# A nanobody against a Neisseria periplasmic protein

Target, a periplasmic protein from Neisseria: MKKHLFAAAISLAVSTAGAATYTINSKHTHARLSVDHFATGEQSAGFYHLSGNMQFNPQSKTGFADIVIPVDTVRSGSEEVNDYLKSAELFHAARYPQIRFRSTRFHFEGSRLDVVSGSLTMRGKTAPVTLKATQFKCYQHVALKKEVCKGDFKTEIDRTRWGIDSLATTGMSKKVKVDIRIEAAKQ

Starting nanobody, numbered sequentially along the chain: QVQLQESGGGLVQPGGSLRLSCAASGLTSSIDFTGWFRQAPGKEREFVAMISSSGSSTDYADSVKGRFTISRDNGKNTVYLQMDSLKPEDTAVYYCAALYFARDGDNYVPLKISWGQGTQVTVSS

Computed backbone of the complex, before any changes:
């Protein structure tokens, strides 16, 4: 009788929740770029066909993201500008058809996602970037019957770190402002 | 392609004036703006002024507003930079530039710059 009580205590297994995997919703996920030029202008273009996955473990406050951006999906208001962006002068889509971001660390301030650090590969070069989270929420989507996470991120990069240096010394800023909206659904 | 020929540089005292000229030849019909950039020793080349091919639009760097005036003579494919009230910090090589833009609605996206050979301006007492 008493020996069975000790055996029950020994058999306790503890399961912890693992990282959940989320699939990027390309219809609601985009990255917009803007660059200042001389004559007080600001020029912008966007990528509206981002794909990839992310993992998030709320208990351990960890995560992972692997995002792929086909360069040939870049859009401005002009096909001539789209062609220029894809040319050897800039993204060089013919040789480097993809931009890829792989996270290295999710940083939290308390329970709030604050920063995502990672590596950006663009035009055949890889360099570190830091994305400041300006909003990140996960909620149960009633219509989809799935958990959905939405995030807004900002960063500023020096395009010359990736060899994108066209006009960089002559009135087209080296600094690129990047605004990112992500939506991802739990698998 | 386009060929750009600068002239009018030289040595001048502070407070003096110079007029630079840029004659364009070759394939000039696709130029959107013609302008001037300058480069002081050890510095990056910087924008000075530009004028549209129609002559209807001009722009200037803040450091030269009120002292420099850009103009054009469409009959001669020539652009002028009148430089008044010259200061020692205006000392640089001045380059004529042909600027090519793509249109994106009401916005212009700079695509290419074609350069002249440059003309020296020295402001010294």
């Amino acid at each position: 009788m008493k020996k069975h009580l000790f055996a029950a205590a020994i058999s306790l297994a503890v399961s912890t929740a693992g990282a959940a995997t989320y699939t990027i919703n390309s219809k609601h996920t985009h990255a917009r770029l803007s660059v200042d030029h001389f004559a007080t202008g600001e020029q912008s273009a966007g990528f509206y066909h981002l794909s990839g996955n992310m993992q998030f473990n709320p208990q351990s406050k960890t995560g992972f993201a692997d995002i792929v951006i086909p360069v040939d999906t870049v859009r401005s208001g002009s096909e001539e500008v789209n062609d220029y962006l894809k040319s050897a002068e800039l993204f060089h889509a013919a040789r480097y058809p993809q931009i890829r971001f792989r996270s290295t660390r999710f940083h939290f301030e308390g329970s709030r996602l604050d920063v995502v650090s990672g590596s950006l590969t663009m035009r055949g070069k890889t360099a570190p970037v830091t994305l400041k989270a300006t909003q990140f929420k996960c909620y149960q989507h009633v219509a989809l019957k799935k958990e959905v996470c939405k995030g807004d991120f900002k960063t500023e990069i020096d395009r010359t770190r990736w060899g994108i240096d066209s006009l960089a010394t002559t009135g087209m800023s080296k600094k690129v402002k990047v605004d990112i909206r992500i939506e991802a659904a739990k698998q | 392609q386009v060929q750009l020929q600068e002239s009018g540089g030289g040595l001048v005292q502070p407070g003096g004036s110079l007029r630079l000229s840029c004659a364009a030849s070759g394939l000039t019909s696709s130029i959107d703006f013609t302008g001037w950039f300058r480069q002081a020793p050890g510095k990056e080349r910087e924008f000075v002024a530009m004028i549209s091919s129609s002559g209807s639009s001009t722009d200037y760097a803040d450091s030269v507003k009120g002292r420099f005036t850009i103009s054009r003579d469409n009959g001669k494919n020539t652009v002028y930079l009148q430089m008044d009230s010259l200061k020692p910090e205006d000392t640089a090589v001045y380059y004529c530039a042909a600027l090519y833009f793509a249109r994106d609605g009401d916005n212009y996206v700079p695509l290419k710059i074609s350069w002249g050979q440059g003309t020296q301006v020295t402001v010294s007492s």

All structures and binding outcomes described here are computed rather than measured.

## CDR3 across the target surface

The D104N+Y108W variant is predicted to bind less strongly than the starting nanobody, which serves as the parent sequence until a candidate improves on it. In the parent's CDR3 loop, D104 hydrogen-bonds to the backbone of target G77 and rests against target S78, while the backbone of Y108 bonds to target H37. The candidate has no reliable modelled pose, so neither change can be singled out.

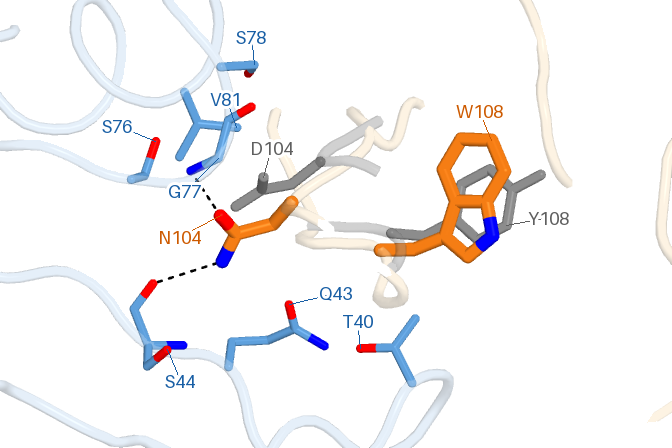
D104N+Y108W near target Q43, G77 and S78, with old side chains in gray, new ones in orange and target residues in blue. Only one of the repeated predictions is pictured each time, with dashes for its possible hydrogen bonds; a bond that most other predictions lack is treated as absent in the text.

Against the target, the L99A+A102V+D104L form is expected to perform worse than the parent sequence. Binder L99 lies against target F38, and A102 against target E80. The changes shorten the first side chain, enlarge the second and remove the hydrogen-bonding group at 104. Any could matter, and no clear binding arrangement emerges.

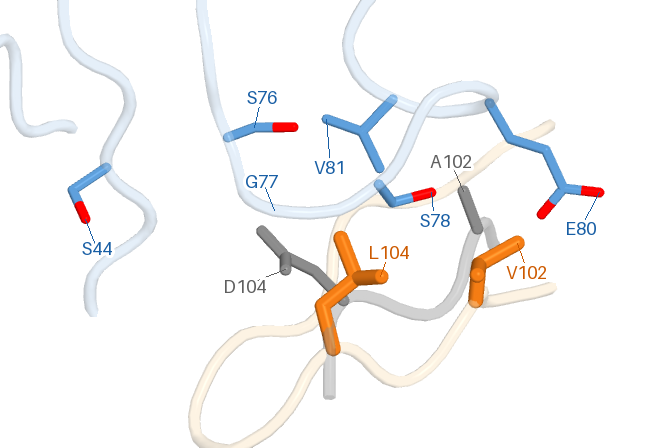
D104L and A102V beside target G77, S78, E80 and V81.

As far as predicted binding goes, D104N+P110I is about neutral. N104 keeps the bond to target G77, adds one to target Q43 and touches target V81. I110 retains proline's hydrophobic contacts with target F38, L167 and M172, but leaves target H37. Elsewhere, binder G105 gains a backbone bond to target G77, while F101 loses target F38 and Y108 loses its bond to target H37. Gains and losses may cancel, and the parent stays.

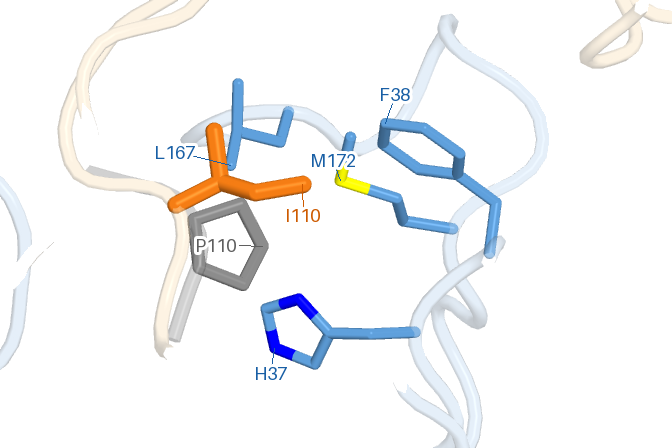
P110I among target H37, F38, L167 and M172.

The D104N+L111K variant is predicted to bind more strongly and becomes the parent sequence. N104 now simply rests against target S78. K111 still lies against target Y84, though without leucine's backbone bond to it. Binder A102 also reaches target V81, and the backbone of R103 bonds to target E80. Removing a negative charge and adding a positive one may suit the surroundings of that glutamate, but neither change is tested alone.

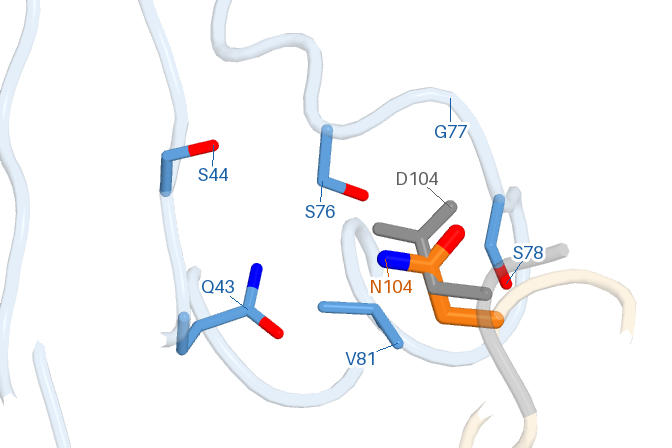
D104N near target Q43, G77, S78 and V81.

## The loop beside target S78 and E80

The L99M+N104V+K111L form performs far worse than the parent sequence in the prediction. It alters the binder's contact with target F38, puts a nonpolar branch beside target S78 and restores leucine at target Y84. Losing both polar side chains is a plausible cause, but without a dependable pose the methionine cannot be excluded.

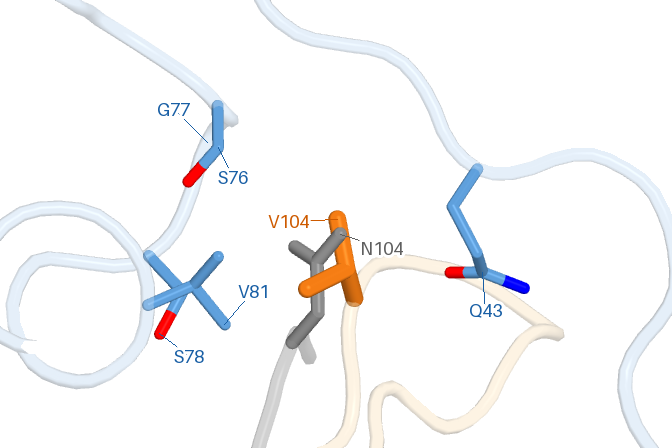
N104V beside target G77, S78 and V81.

For computed binding, R103T is detrimental. Binder R103 bonds to target S78 and E80 through its backbone, which threonine also has, yet the candidate finds no convincing placement. The listed bonds therefore do not explain the result. A long, positive side chain may be useful near target E80, or threonine's branching may disturb the loop.

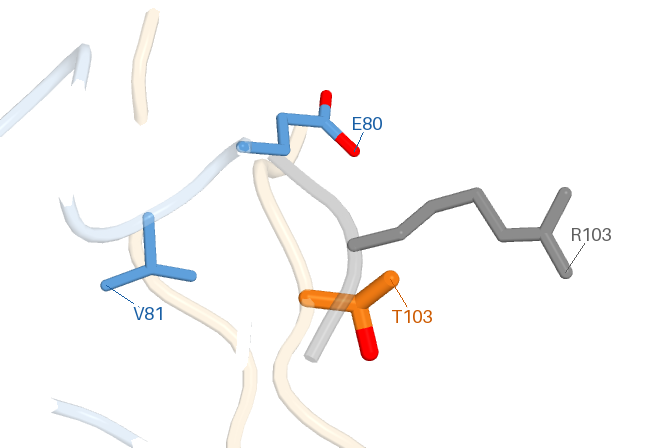
R103T near target E80 and V81.

The R103P+Y108F+K112R variant is expected to bind much less strongly. In the parent, Y108 only grazes target H37, and K112 only grazes target L167. Proline lacks a backbone NH and restricts the chain, so it could upset the bonds from position 103 to target S78 and E80. With the pose unresolved and the changes combined, this remains an inference.

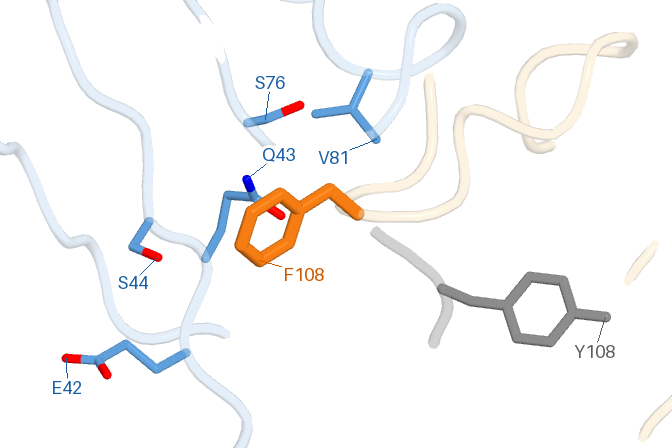
Y108F near target Q43, S76 and V81, with the variant superimposed on the parent's pose.

The D59R+A102G form is modelled as performing worse than the parent sequence. Binder D59, in CDR2, makes only glancing contact with target A39, while A102 sits against target E80 and V81. Glycine removes that methyl group and loosens the loop, and arginine reverses the charge at 59. The model gives no trustworthy pose to separate these effects.

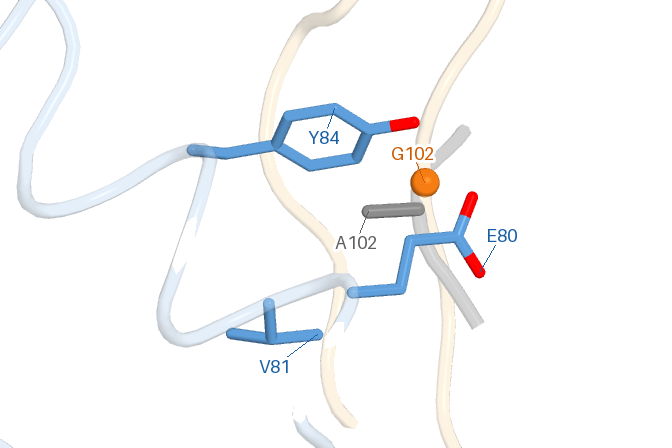
A102G beside target E80, V81 and Y84.

N104K is predicted to be detrimental to binding. Asparagine lies against target S78, whereas the lysine candidate cannot be placed with confidence. Since this change stands alone, it suggests that the site prefers a compact polar group and that positive charge does not help everywhere along the loop.

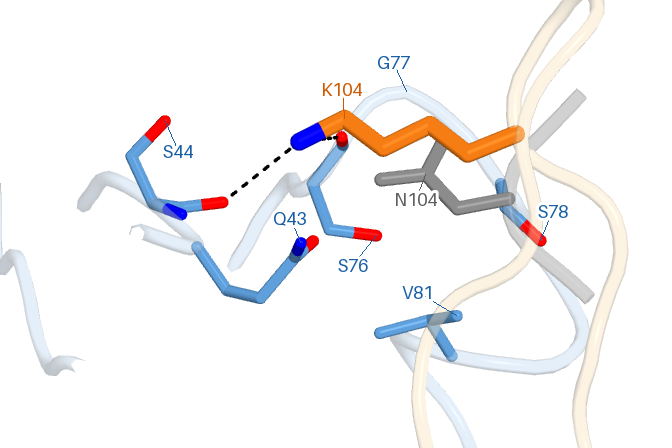
N104K near target Q43, G77 and S78.

The A102E+N104I variant probably binds less strongly, according to the calculation. Glutamate replaces the binder alanine that touches target E80 and V81, inviting charge repulsion, and isoleucine removes the amide beside target S78. Both are plausible liabilities, though the complex is too uncertain to show either.

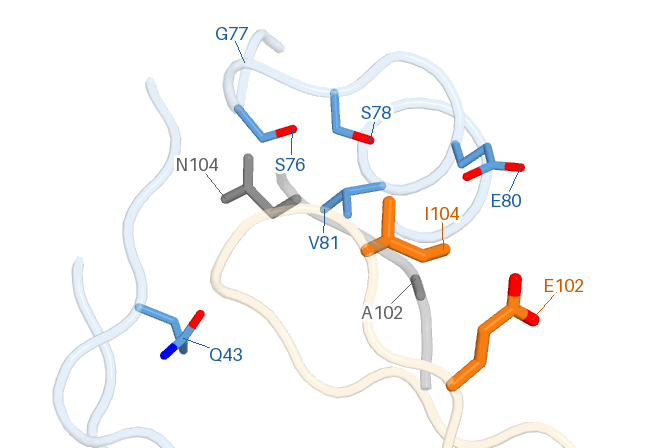
A102E and N104I near target G77, S78, E80 and V81.

## The contacts with target F38, Y84 and L167

The R103H+P110I+K111R form is expected to perform worse than the parent sequence. The changes affect the binder's backbone bonds to target S78 and E80, proline's contacts with target H37, F38 and M172, and lysine's contact with target Y84. No firm pose results. P110I was tolerated alongside D104N, which casts some suspicion on the other changes without proving it.

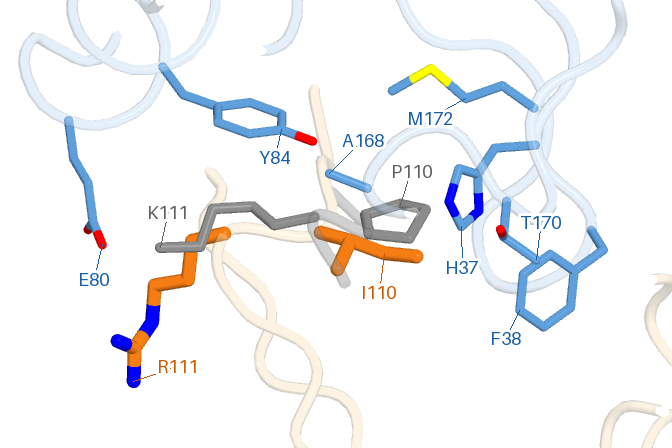
P110I and K111R near target H37, F38, E80, Y84 and M172.

As far as modelled binding goes, I113H is severely detrimental. Binder I113 nestles against target L167, a pairing of aliphatic side chains, and with histidine the nanobody has no well-defined placement. A flat, polar ring is presumably a poor substitute at this hydrophobic contact.

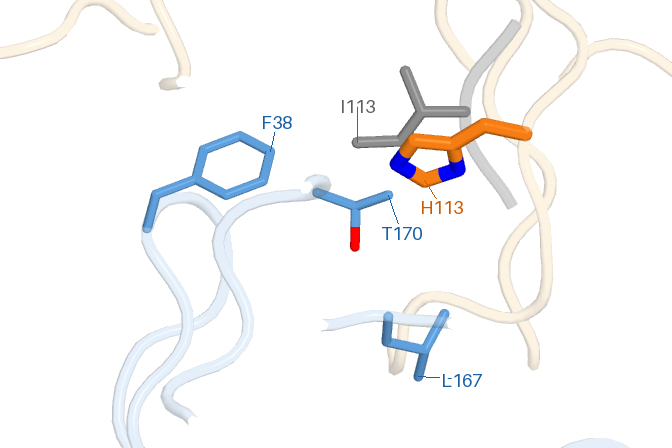
I113H near target F38, L167 and T170.

The A102I+Y108S variant is predicted to bind less strongly. I102 keeps target E80 and V81 and also reaches target Y84, while S108 only brushes target H37 and Q43. Meanwhile, binder L99 loses target F38, and R103 loses its backbone bond to target E80. Added bulk or the missing aromatic ring may shift the loop, so a local gain in contact need not help the whole.

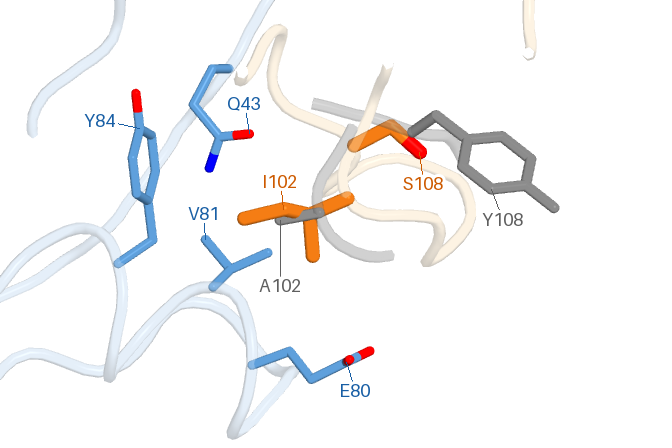
A102I and Y108S near target Q43, E80, V81 and Y84.

Against the target, the D59S+P110Q form is computed to perform far worse than the parent sequence. Binder D59 scarcely meets target A39, but P110 sits among target H37, F38 and M172. A polar amide in that largely hydrophobic patch is the likelier problem, although it is not tested alone and no credible pose is found.

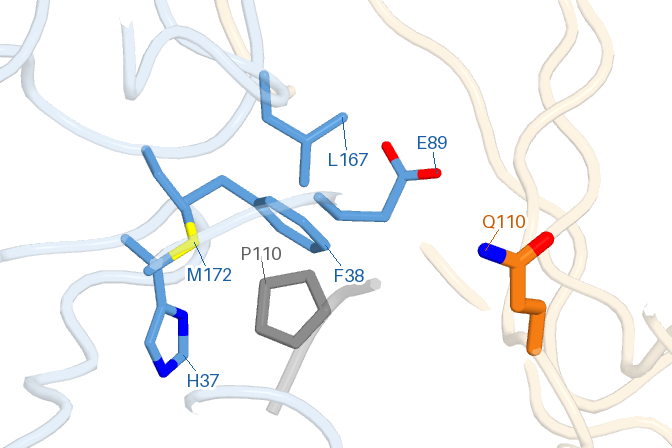
P110Q near target H37, F38, L167 and M172, with the variant overlaid on the parent's pose.

## The surface around target A39 and T40

For predicted binding, F101A is beneficial, and the candidate becomes the parent sequence. Phenylalanine lies against target F38, whereas alanine gives up that contact and just skims target E80. Binder Y108 now settles against target H37 and F38, and D59 hydrogen-bonds to target T40. Removing the ring may allow neighbouring residues a better fit.

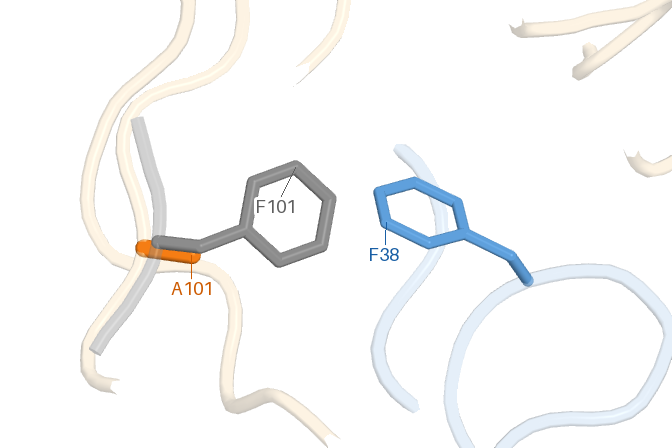
F101A beside target F38.

The D59G+R103K+P110I variant is expected to bind more strongly and is carried forward. G59 gives up the bond to target T40. K103 keeps its positive charge and the backbone bond to target S78, but not the one to target E80. I110 leaves target F38, stays against target H37 and L167, and bonds to H37 through its backbone, plausibly using the NH that proline lacks.

Elsewhere, binder E44 forms a salt bridge with target K174, R45 makes a backbone bond with target G171, and M50 meets target A39. Binder L99, A102 and N104 lose contacts with target F38, V81 and S76, respectively. The nanobody appears to reseat itself, and no single change can take the credit.

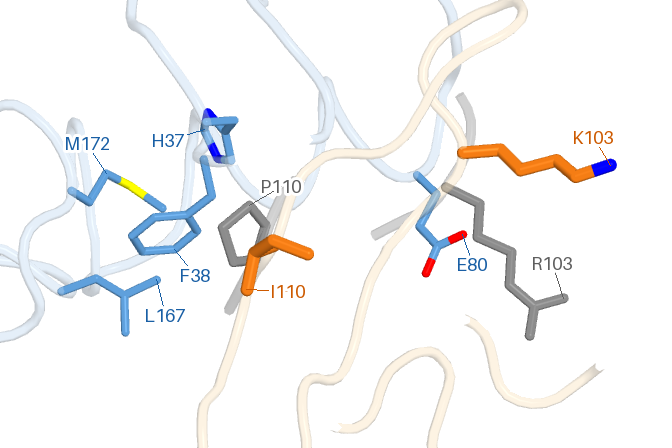
P110I and R103K near target H37, F38, E80 and L167.

The D32N+N107S form performs better than the parent sequence in the prediction, and both changes are kept. Binder position 32, in CDR1, has no stable target contact before or after. S107 preserves asparagine's bond to the backbone of target T40 and trades close contact with target T40 and Q43 for a hydrogen bond to Q43. The smaller hydroxyl side chain may fit this polar spot better, though an indirect effect of D32N remains possible.

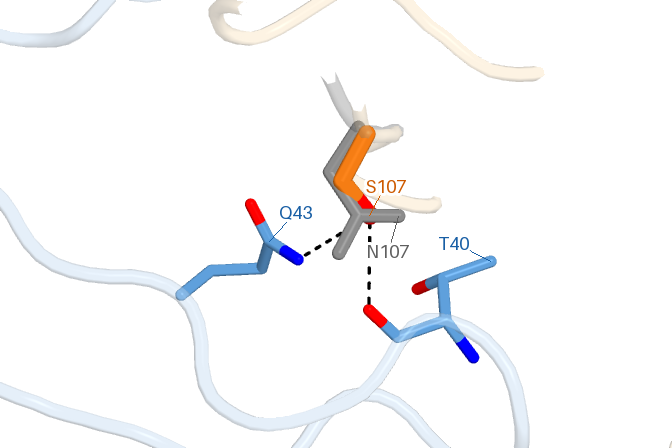
N107S beside target T40 and Q43.

## The whole interface

The best design carries D32N+D59G+F101A+R103K+D104N+N107S+P110I+L111K. It is predicted to bind far better than the starting nanobody, with moderate confidence in the modelled interface.

Its sequence: QVQLQESGGGLVQPGGSLRLSCAASGLTSSINFTGWFRQAPGKEREFVAMISSSGSSTGYADSVKGRFTISRDNGKNTVYLQMDSLKPEDTAVYYCAALYAAKNGDSYVIKKISWGQGTQVTVSS

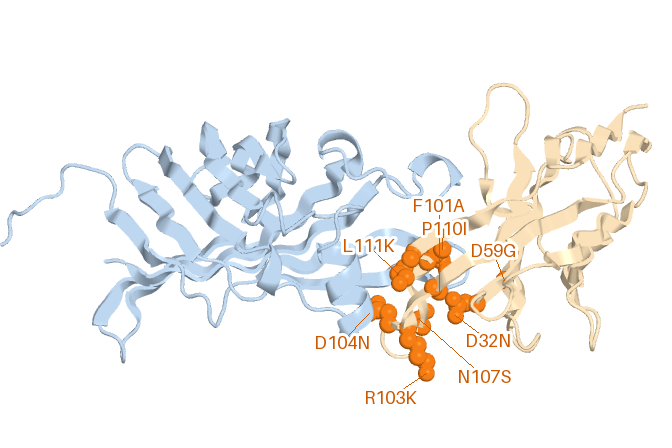
The final complex, with the target in pale blue, the binder in pale orange and side chains that differ from the start as orange spheres.

The predictions favor a CDR3 anchored by hydrogen bonds, many through its backbone: K103 to target S78, G105 to target G77, Y108 to target T40 and Q43, and I110 to target H37. Compact polar side chains suit binder positions 104 and 107, both of which bond to target Q43. Alanine suits 101 and 102. Long, positive side chains are favored at 103 and at 111, where lysine ends up against target Y84 and forms a salt bridge with target E80.

Hydrophobic side chains are favored at binder positions 109, 110 and 113, with V109 against target V81 and Y84, and I113 against target L167 and T170. The framework extends the interface: binder F37 and F47 meet target F38, W115 meets target T170, and E44 pairs with target K174.

The clearest things to avoid, each predicted to weaken binding on its own, are threonine at binder position 103, lysine at 104 and especially histidine at 113. Combined changes also caution, less conclusively, against nonpolar residues at 104, bulk or negative charge at 102, proline at 103 and glutamine at 110.